# Editing a nanobody against an HPr-related protein

The target is the phosphotransferase system HPr-related protein from Lentisphaera, possibly a single domain of it.

Target sequence: MNRQIKVTVSNEYGLHARPAAMIVRALGDFESEVLLKTDSEEANCRNILDLMSLAAACGQELDIHANGPDSEDAINKLKDLFESKFGE

Starting nanobody, numbered sequentially along the chain: EVQLVESGGGLVQTGGSLRLSCTASGSLSSFKVMGWYRQVPGTQYELVAGITSSGRTDYEDSVKGRFTISRDNAKNTLYLQMNSLKPEDTGMYYCAGIERGYPDLSWGQGTQVTVSS

The predicted pose of the binder on its target:
């Protein structure tokens, strides 16, 4: 089913290649389609290059959209990553 | 759908250099982001370097300072300059990108890079 939440990038260097890789790995356990969105762009969370293209900086707010049978669990996993600052 | 073709791989000694090229059948400007992935046999694909349409670059930590991604829109070509090569850089290198309006990653066929000790 569809789920949507807001998150804030709080790690110092923003959504660079390492956090993007962590997001992709985290979704390996889930079937849902997951997008990150800004006001003007969206990125497929299963694609590191797409996530990098957002150029999201520390302090920036993003929307997570998940659609699928495990969308709630997938969103909660990503929320945890953002809240833990991707361990940075 | 734009096709991507890599070239420039080969055998090189440790400490050597190679420049990989990736030509597109359409315009590079149609890609919102492009990059280079590599795969060592038996492992997962690893993003080596990426470049956005605005020219912002990012690199995997182990290649930072040694590899440079660039593009030449006039030649419709993406490059990866690889300096100070190490045996652990050995792998199949793929040009990849995401076109605006196409959600899936486009991949080339790959070019082999082998670094001998």
């Amino acid at each position: 089913m569809n789920r949507q939440i807001k998150v804030t990038v709080s790690n110092e260097y923003g959504l660079h290649a390492r956090p993007a890789a962590m997001i992709v790995r985290a979704l390996g356990d889930f079937e849902s389609e997951v997008l990150l969105k800004t006001d003007s762009e969206e990125a497929n969370c299963r694609n590191i290059l797409d996530l990098m293209s957002l150029a999201a900086a520390c302090g920036q707010e993003l929307d997570i959209h998940a659609n699928g049978p495990d969308s709630e669990d997938a969103i909660n996993k990503l929320k945890d990553l953002f809240e833990s600052k991707f361990g940075e | 759908e734009v096709q991507l073709v890599e070239s420039g791989g080969g055998l090189v000694q440790t400490g050597g250099s190679l420049r990989l090229s990736c030509t597109a059948s359409g315009s590079l400007s149609s890609f919102k982001v492009m990059g280079w992935y590599r795969q060592v046999p038996g492992t997962q694909y690893e993003l080596v370097a990426g470049i956005t349409s605005s020219g912002r670059t990012d690199y995997e930590d182990s290649v930072k300072g040694r590899f440079t991604i660039s593009r030449d829109n006039a030649k419709n070509t993406l490059y990866l300059q690889m300096n100070s090569l190490k045996p652990e850089d050995t792998g199949m290198y793929y040009c990849a990108g995401i076109e605006r309006g196409y959600p899936d990653l486009s991949w080339g066929q790959g070019t082999q890079v082998t670094v001998s000790s």

Every structure and outcome here is a computer prediction of the interface, and none is a bench measurement.

## Mutant 1: D58Y and R100D

The starting nanobody is the baseline. Its Asp58, in CDR2, rests against the target's Ala17 and hydrogen bonds to that residue's backbone, while its Arg100, in CDR3, has no lasting contact with the target. The complex with the D58Y and R100D variant is predicted to bind less tightly than the baseline.

No reliable pose emerges, so there are no new contacts to read. Losing the backbone bond could matter, as could reversing a charge in CDR3, but this mutant cannot separate them. Both edits are dropped.

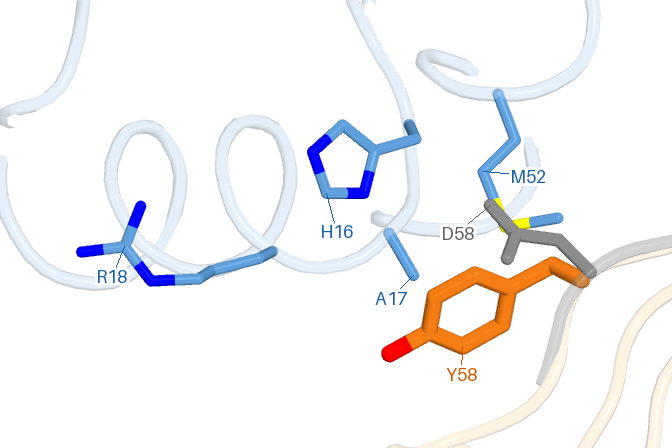
D58Y overlaid on the baseline pose, with the old side chain in gray, the new one in orange and the target's His16, Ala17, Arg18 and Met52 in blue. Throughout, dashed lines are the polar contacts of just the one model drawn; a bond that most other predictions lack is treated as absent in the text.

## Mutant 2: G35P

The binder's Gly35, in CDR1, only grazes the target's Leu49. With G35P, predicted binding goes down.

The nanobody again has no dependable placement. Proline restricts the backbone and lacks an amide hydrogen, so it may distort the strand beneath the binding surface. Gly35 stays.

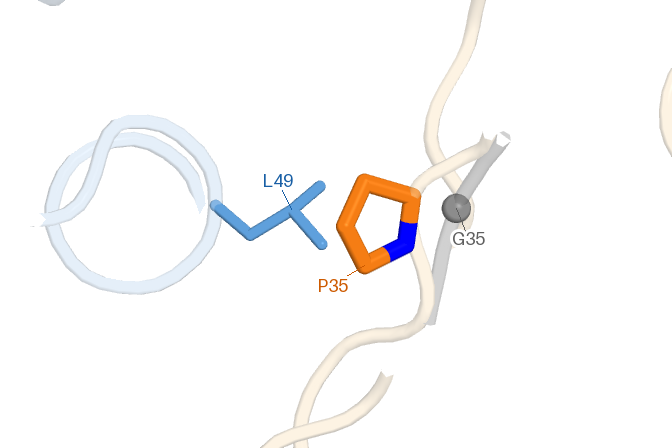
G35P overlaid on the baseline pose, beside the target's Leu49.

## Mutant 3: V33H

Val33, in the binder's CDR1, sits against Leu49 and Ser53 on a target helix. The likely effect of V33H is that binding gets weaker.

The resulting pose is too uncertain to interpret. Histidine is larger and more polar than valine, and plausibly fits poorly against the hydrocarbon side chain of Leu49. The baseline keeps Val33.

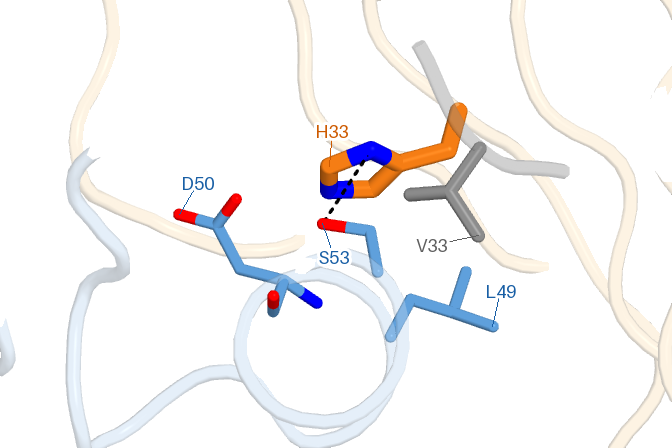
V33H near the target's Leu49, Asp50 and Ser53.

## Mutant 4: L105N

Leu105, in the binder's CDR3, makes only faint contact with the target's Asn47 and Leu49. The L105N change seems to help predicted binding a great deal.

The new Asn105 hydrogen bonds to the target's Asn47, a loop residue just ahead of the Leu49 helix. Elsewhere, the binder's Lys32 now leans on the target's Ser53, and its framework Tyr37 reaches the target's Ile48. An amide can pair with Asn47 as leucine cannot, and this may seat the whole nanobody more snugly. L105N joins the baseline.

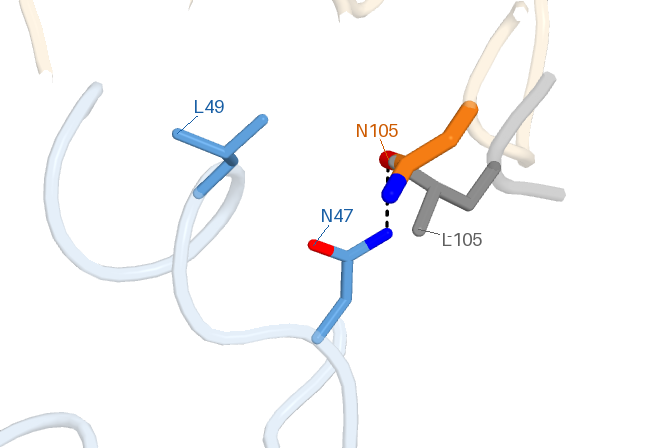
L105N with the target's Asn47 and Leu49.

## Mutant 5: D58Y

In the updated baseline, the binder's Asp58 lies against the target's His16 and Ala17 and bonds to the Ala17 backbone. Think of D58Y as a downgrade to predicted binding.

Tyr58 touches Ala17 and the target's Met52, but the backbone bond and the His16 contact are gone. The added nonpolar surface apparently does not repay the loss of a short, well-placed polar group. Asp58 stays.

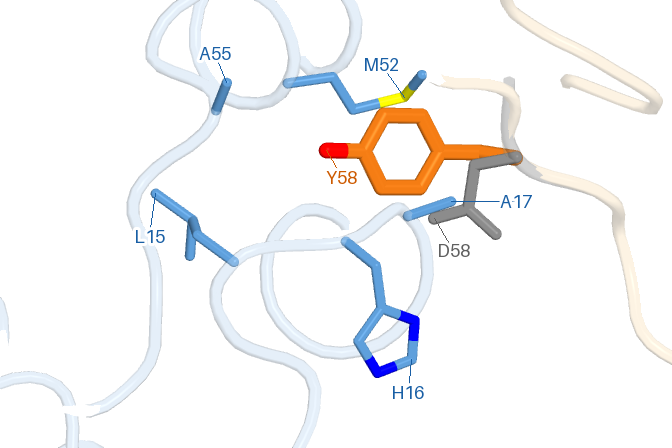
D58Y among the target's Leu15, His16, Ala17, Met52 and Ala55.

## Mutant 6: T52I and P103S

The binder's Thr52, in CDR2, brushes the target's Met52 and Ser53, and its Pro103, in CDR3, brushes the target's Asn47. The complex with the T52I and P103S variant is predicted to bind more tightly than the baseline.

The new contacts are light: Ile52 skims the target's Met52, Ser53 and Ala55, and Ser103 skims its Asn44, Asn47 and Asp50. The binder's Asp58 no longer packs against His16. Isoleucine may suit the nonpolar methionine, and serine may free the backbone beside a polar patch, but the contacts do not clearly explain the gain and neither edit can be credited alone. Both are carried forward.

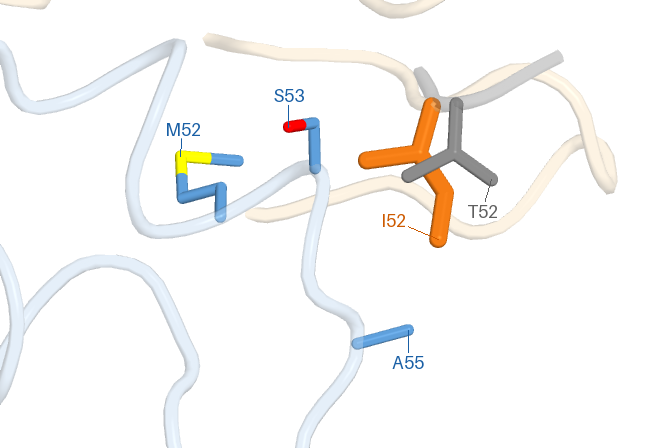
T52I facing the target's Met52, Ser53 and Ala55.

## Mutant 7: S103R

The binder's Ser103 lies at the fringe of the target's Asn44, Asn47 and Asp50. With S103R, predicted binding stays about where it is.

Arg103 stretches to Glu42 on a target strand, lying against it and forming a salt bridge. An exposed ion pair often earns little, because both partners give up water and the long arginine loses freedom, and that may be the case here. The baseline retains Ser103.

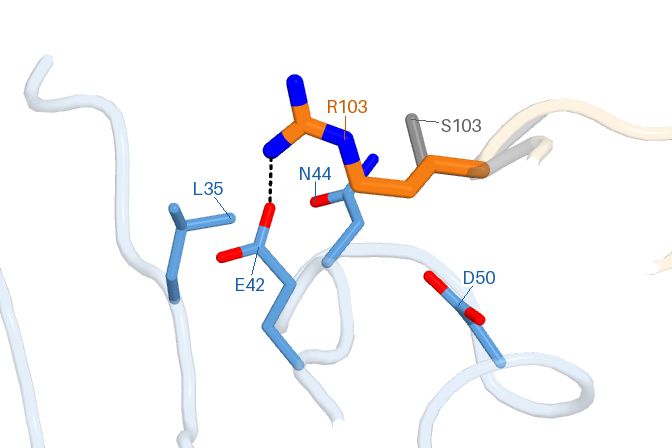
S103R with the target's Leu35, Glu42, Asn44 and Asp50.

## Mutant 8: D58V

The binder's Asp58 now hydrogen bonds to the target's His16 as well as to the backbone of Ala17, against which it also rests. The likely effect of D58V is that binding gets much weaker.

Val58 makes only glancing contact with Ala17 and Leu49. The losses spread: the binder's Lys32 and Val33 come away from the target's Ser53, and its Tyr37 from Leu49. Valine's side chain cannot hydrogen bond, and the wider loosening suggests that Asp58 helps hold the nanobody in position. The edit is dropped.

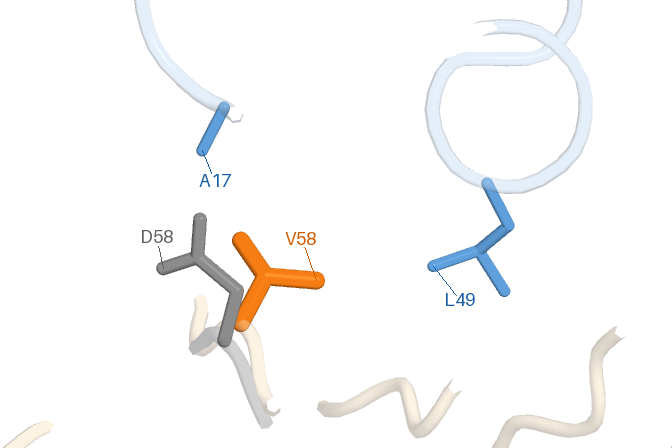
D58V near the target's Ala17 and Leu49, with the baseline binder overlaid on the mutant's pose.

## Mutant 9: V33L and D58Y

The binder's Val33 covers the target's Leu49 and Ser53, while its Asp58 bonds to His16 and the Ala17 backbone. Together, V33L and D58Y seem to hurt predicted binding badly.

No trustworthy pose is found. Leucine might crowd the helix, but D58Y is already unfavorable alone in mutant 5, so the part played by V33L is unknown. Neither edit is kept.

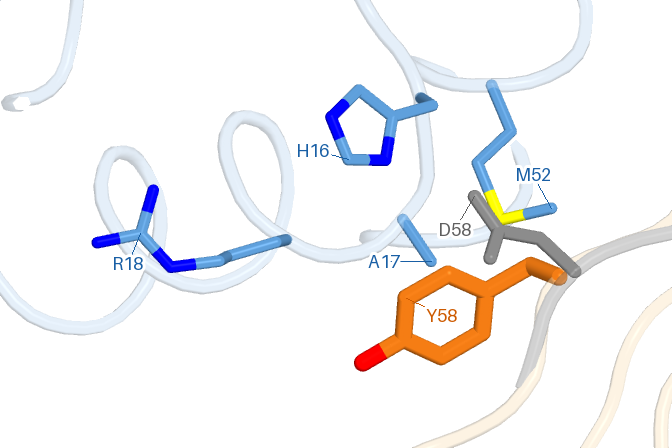
D58Y overlaid on the baseline pose, near the target's His16, Ala17, Arg18 and Met52.

## Mutant 10: D58N

The binder's Asp58, bonded to the target's His16 and the Ala17 backbone, is exchanged for its neutral amide counterpart. Think of D58N as a large downgrade to predicted binding.

Asn58 keeps the backbone bond and lies against the target's His16, Ala17 and Met52, but no longer hydrogen bonds to His16. Since the shape hardly changes, the carboxylate itself appears to matter. Its negative charge could favor both the histidine and the backbone NH at the start of the Ala17 helix. Asp58 remains.

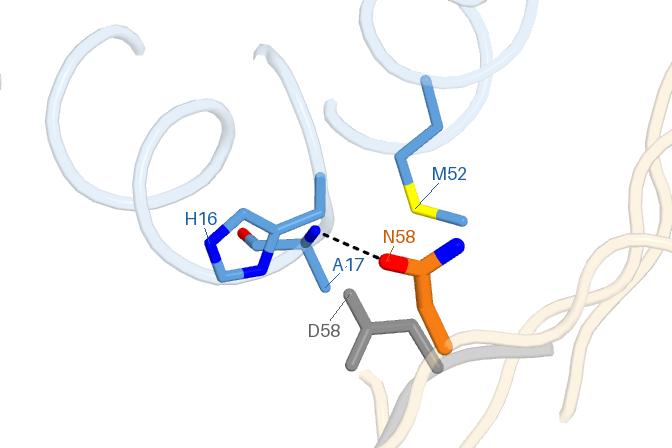
D58N beside the target's His16, Ala17 and Met52.

## Mutant 11: D58Y

This edit returns alone, now on a baseline containing Ile52 and Ser103, where the binder's Asp58 bonds to the target's His16 and Ala17. The complex with the D58Y variant is predicted to bind far less tightly than the baseline.

Tyr58 again settles against the target's Ala17 and Met52, with neither hydrogen bond. The penalty is larger than in mutant 5, perhaps because there is now a His16 bond to lose too. The baseline is unchanged.

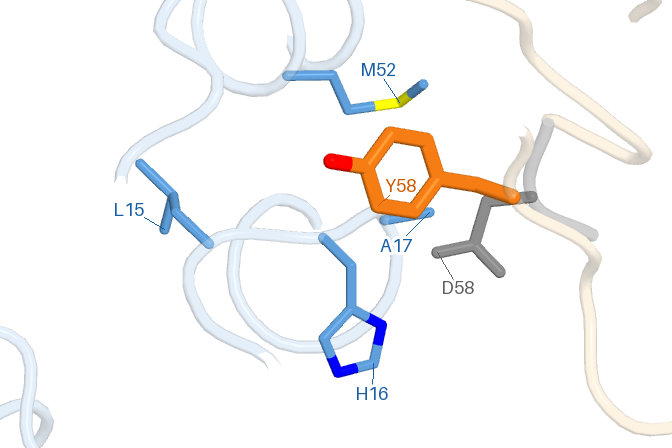
D58Y with the target's Leu15, His16, Ala17 and Met52.

## Mutant 12: I98K

Ile98, in the binder's CDR3, lies against the target's Leu49 and Asp50. With I98K, predicted binding goes down.

Lys98 contacts Asp50 and forms a salt bridge with it, but leaves Leu49, while the binder's Asp58 regains packing against His16. The binder's Lys32 already pairs with Asp50 in the starting design, so another positive charge may add little while being costly to bury. Ile98 stays.

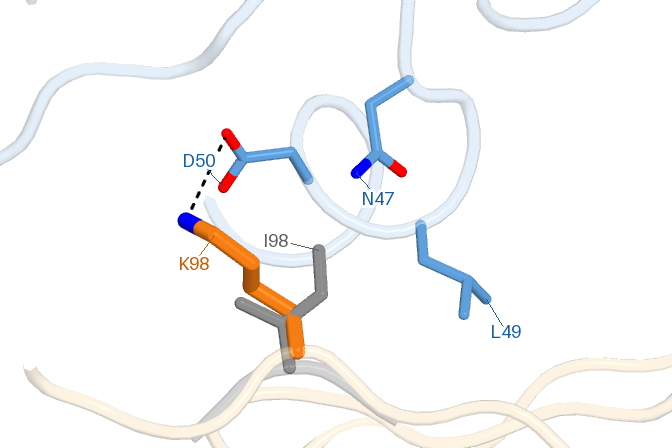
I98K near the target's Asn47, Leu49 and Asp50.

## Mutant 13: N105D

The binder's Asn105 hydrogen bonds to the target's Asn47. The likely effect of N105D is that binding gets neither stronger nor weaker.

Asp105 also bonds to Asn47. Unlike position 58, this site seems to want a short hydrogen-bonding side chain without much regard to charge. The baseline keeps Asn105.

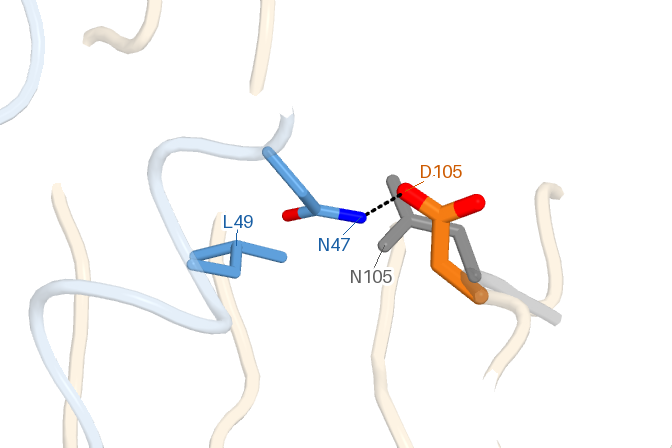
N105D with the target's Asn47 and Leu49.

## Mutant 14: L28I

Leu28, in the binder's CDR1, has no consistent contact with the target. The L28I change seems to do essentially nothing to predicted binding.

Ile28 is equally out of reach, and a swap between similar side chains away from the interface would be expected to matter little. It is not carried forward.

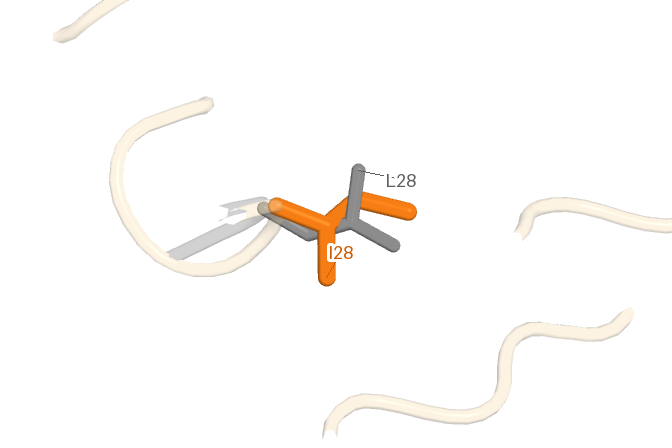
L28I, with no target residue near enough to be drawn.

## Mutant 15: I98V

The binder's Ile98, resting on the target's Leu49 and Asp50, is shortened by one carbon. Think of I98V as an upgrade to predicted binding.

Val98 keeps the Asp50 contact and gives up Leu49, and the backbone of the binder's Ser103 gains a hydrogen bond to the target's Asn44. The smaller side chain may let CDR3 settle closer. Lysine also loses Leu49, so its poorer result more likely reflects charge or length than that missing contact. I98V joins the baseline.

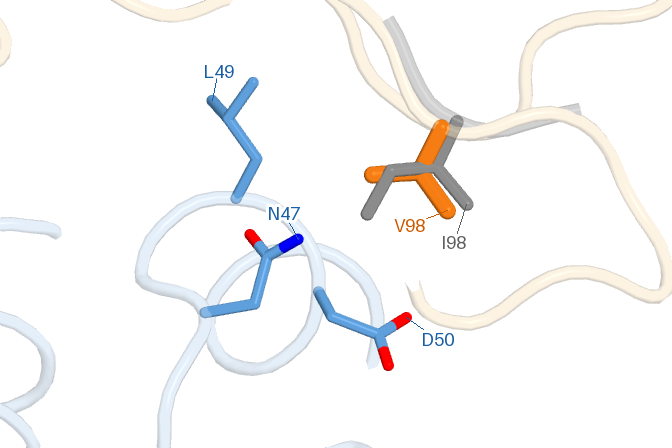
I98V beside the target's Asn47, Leu49 and Asp50.

## Mutant 16: Y102K

Tyr102, in the binder's CDR3, just skirts the target's Asp50. The complex with the Y102K variant is predicted to bind about as tightly as the baseline.

Lys102 is similarly marginal and forms no salt bridge, presumably because the position lies too far out for its charge to count. Tyr102 stays.

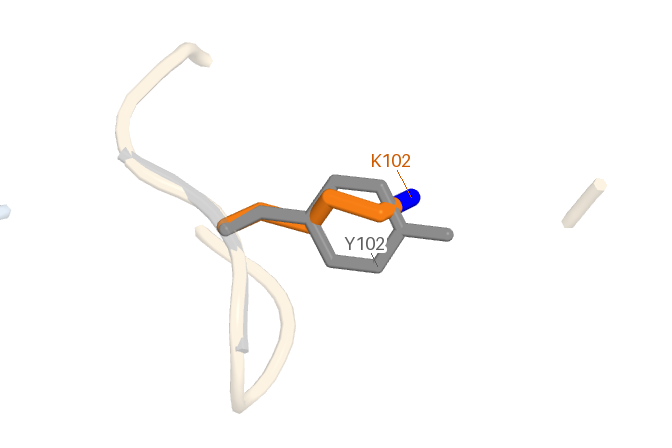
Y102K, with no target residue within drawing range.

## The final design

The best design is mutant 15, which carries T52I, I98V, P103S and L105N. Its modelled interface is confident, and it is predicted to bind far better than the starting nanobody.

Final sequence: EVQLVESGGGLVQTGGSLRLSCTASGSLSSFKVMGWYRQVPGTQYELVAGIISSGRTDYEDSVKGRFTISRDNAKNTLYLQMNSLKPEDTGMYYCAGVERGYSDNSWGQGTQVTVSS

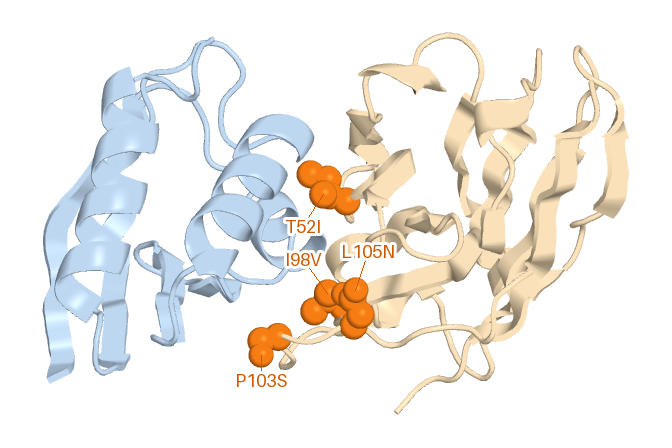
The whole final complex, with the target in pale blue, the binder in pale orange and the side chains that differ from the start as orange spheres.

## What this target wants

The predictions favor a nonpolar cover over the target helix that carries Ile48 through Ser53. The binder's Val33, Tyr37 and Leu47 meet Leu49, its Leu47 also meets Ile48, and its Ile52 lies against the target's Met52, although that edit is never tested alone. The target's Asp50 takes a salt bridge from Lys32 and contact from position 98, where a small, uncharged valine does best among the residues tried.

Polar anchors flank this cover. On one side, the binder's position 58 needs aspartate to engage His16 and the Ala17 backbone. On the other, position 105 favors asparagine or aspartate facing the target's Asn47, while the Ser103 backbone bonds to Asn44 and Asn47.

The predictions argue against tyrosine, valine or even asparagine at binder position 58, histidine at 33, proline at 35 and lysine at 98. Positive charges at 102 or 103 bring no expected gain, even when a salt bridge forms. Short side chains with well-placed hydrogen bonds fare better here than added bulk or extra ion pairs.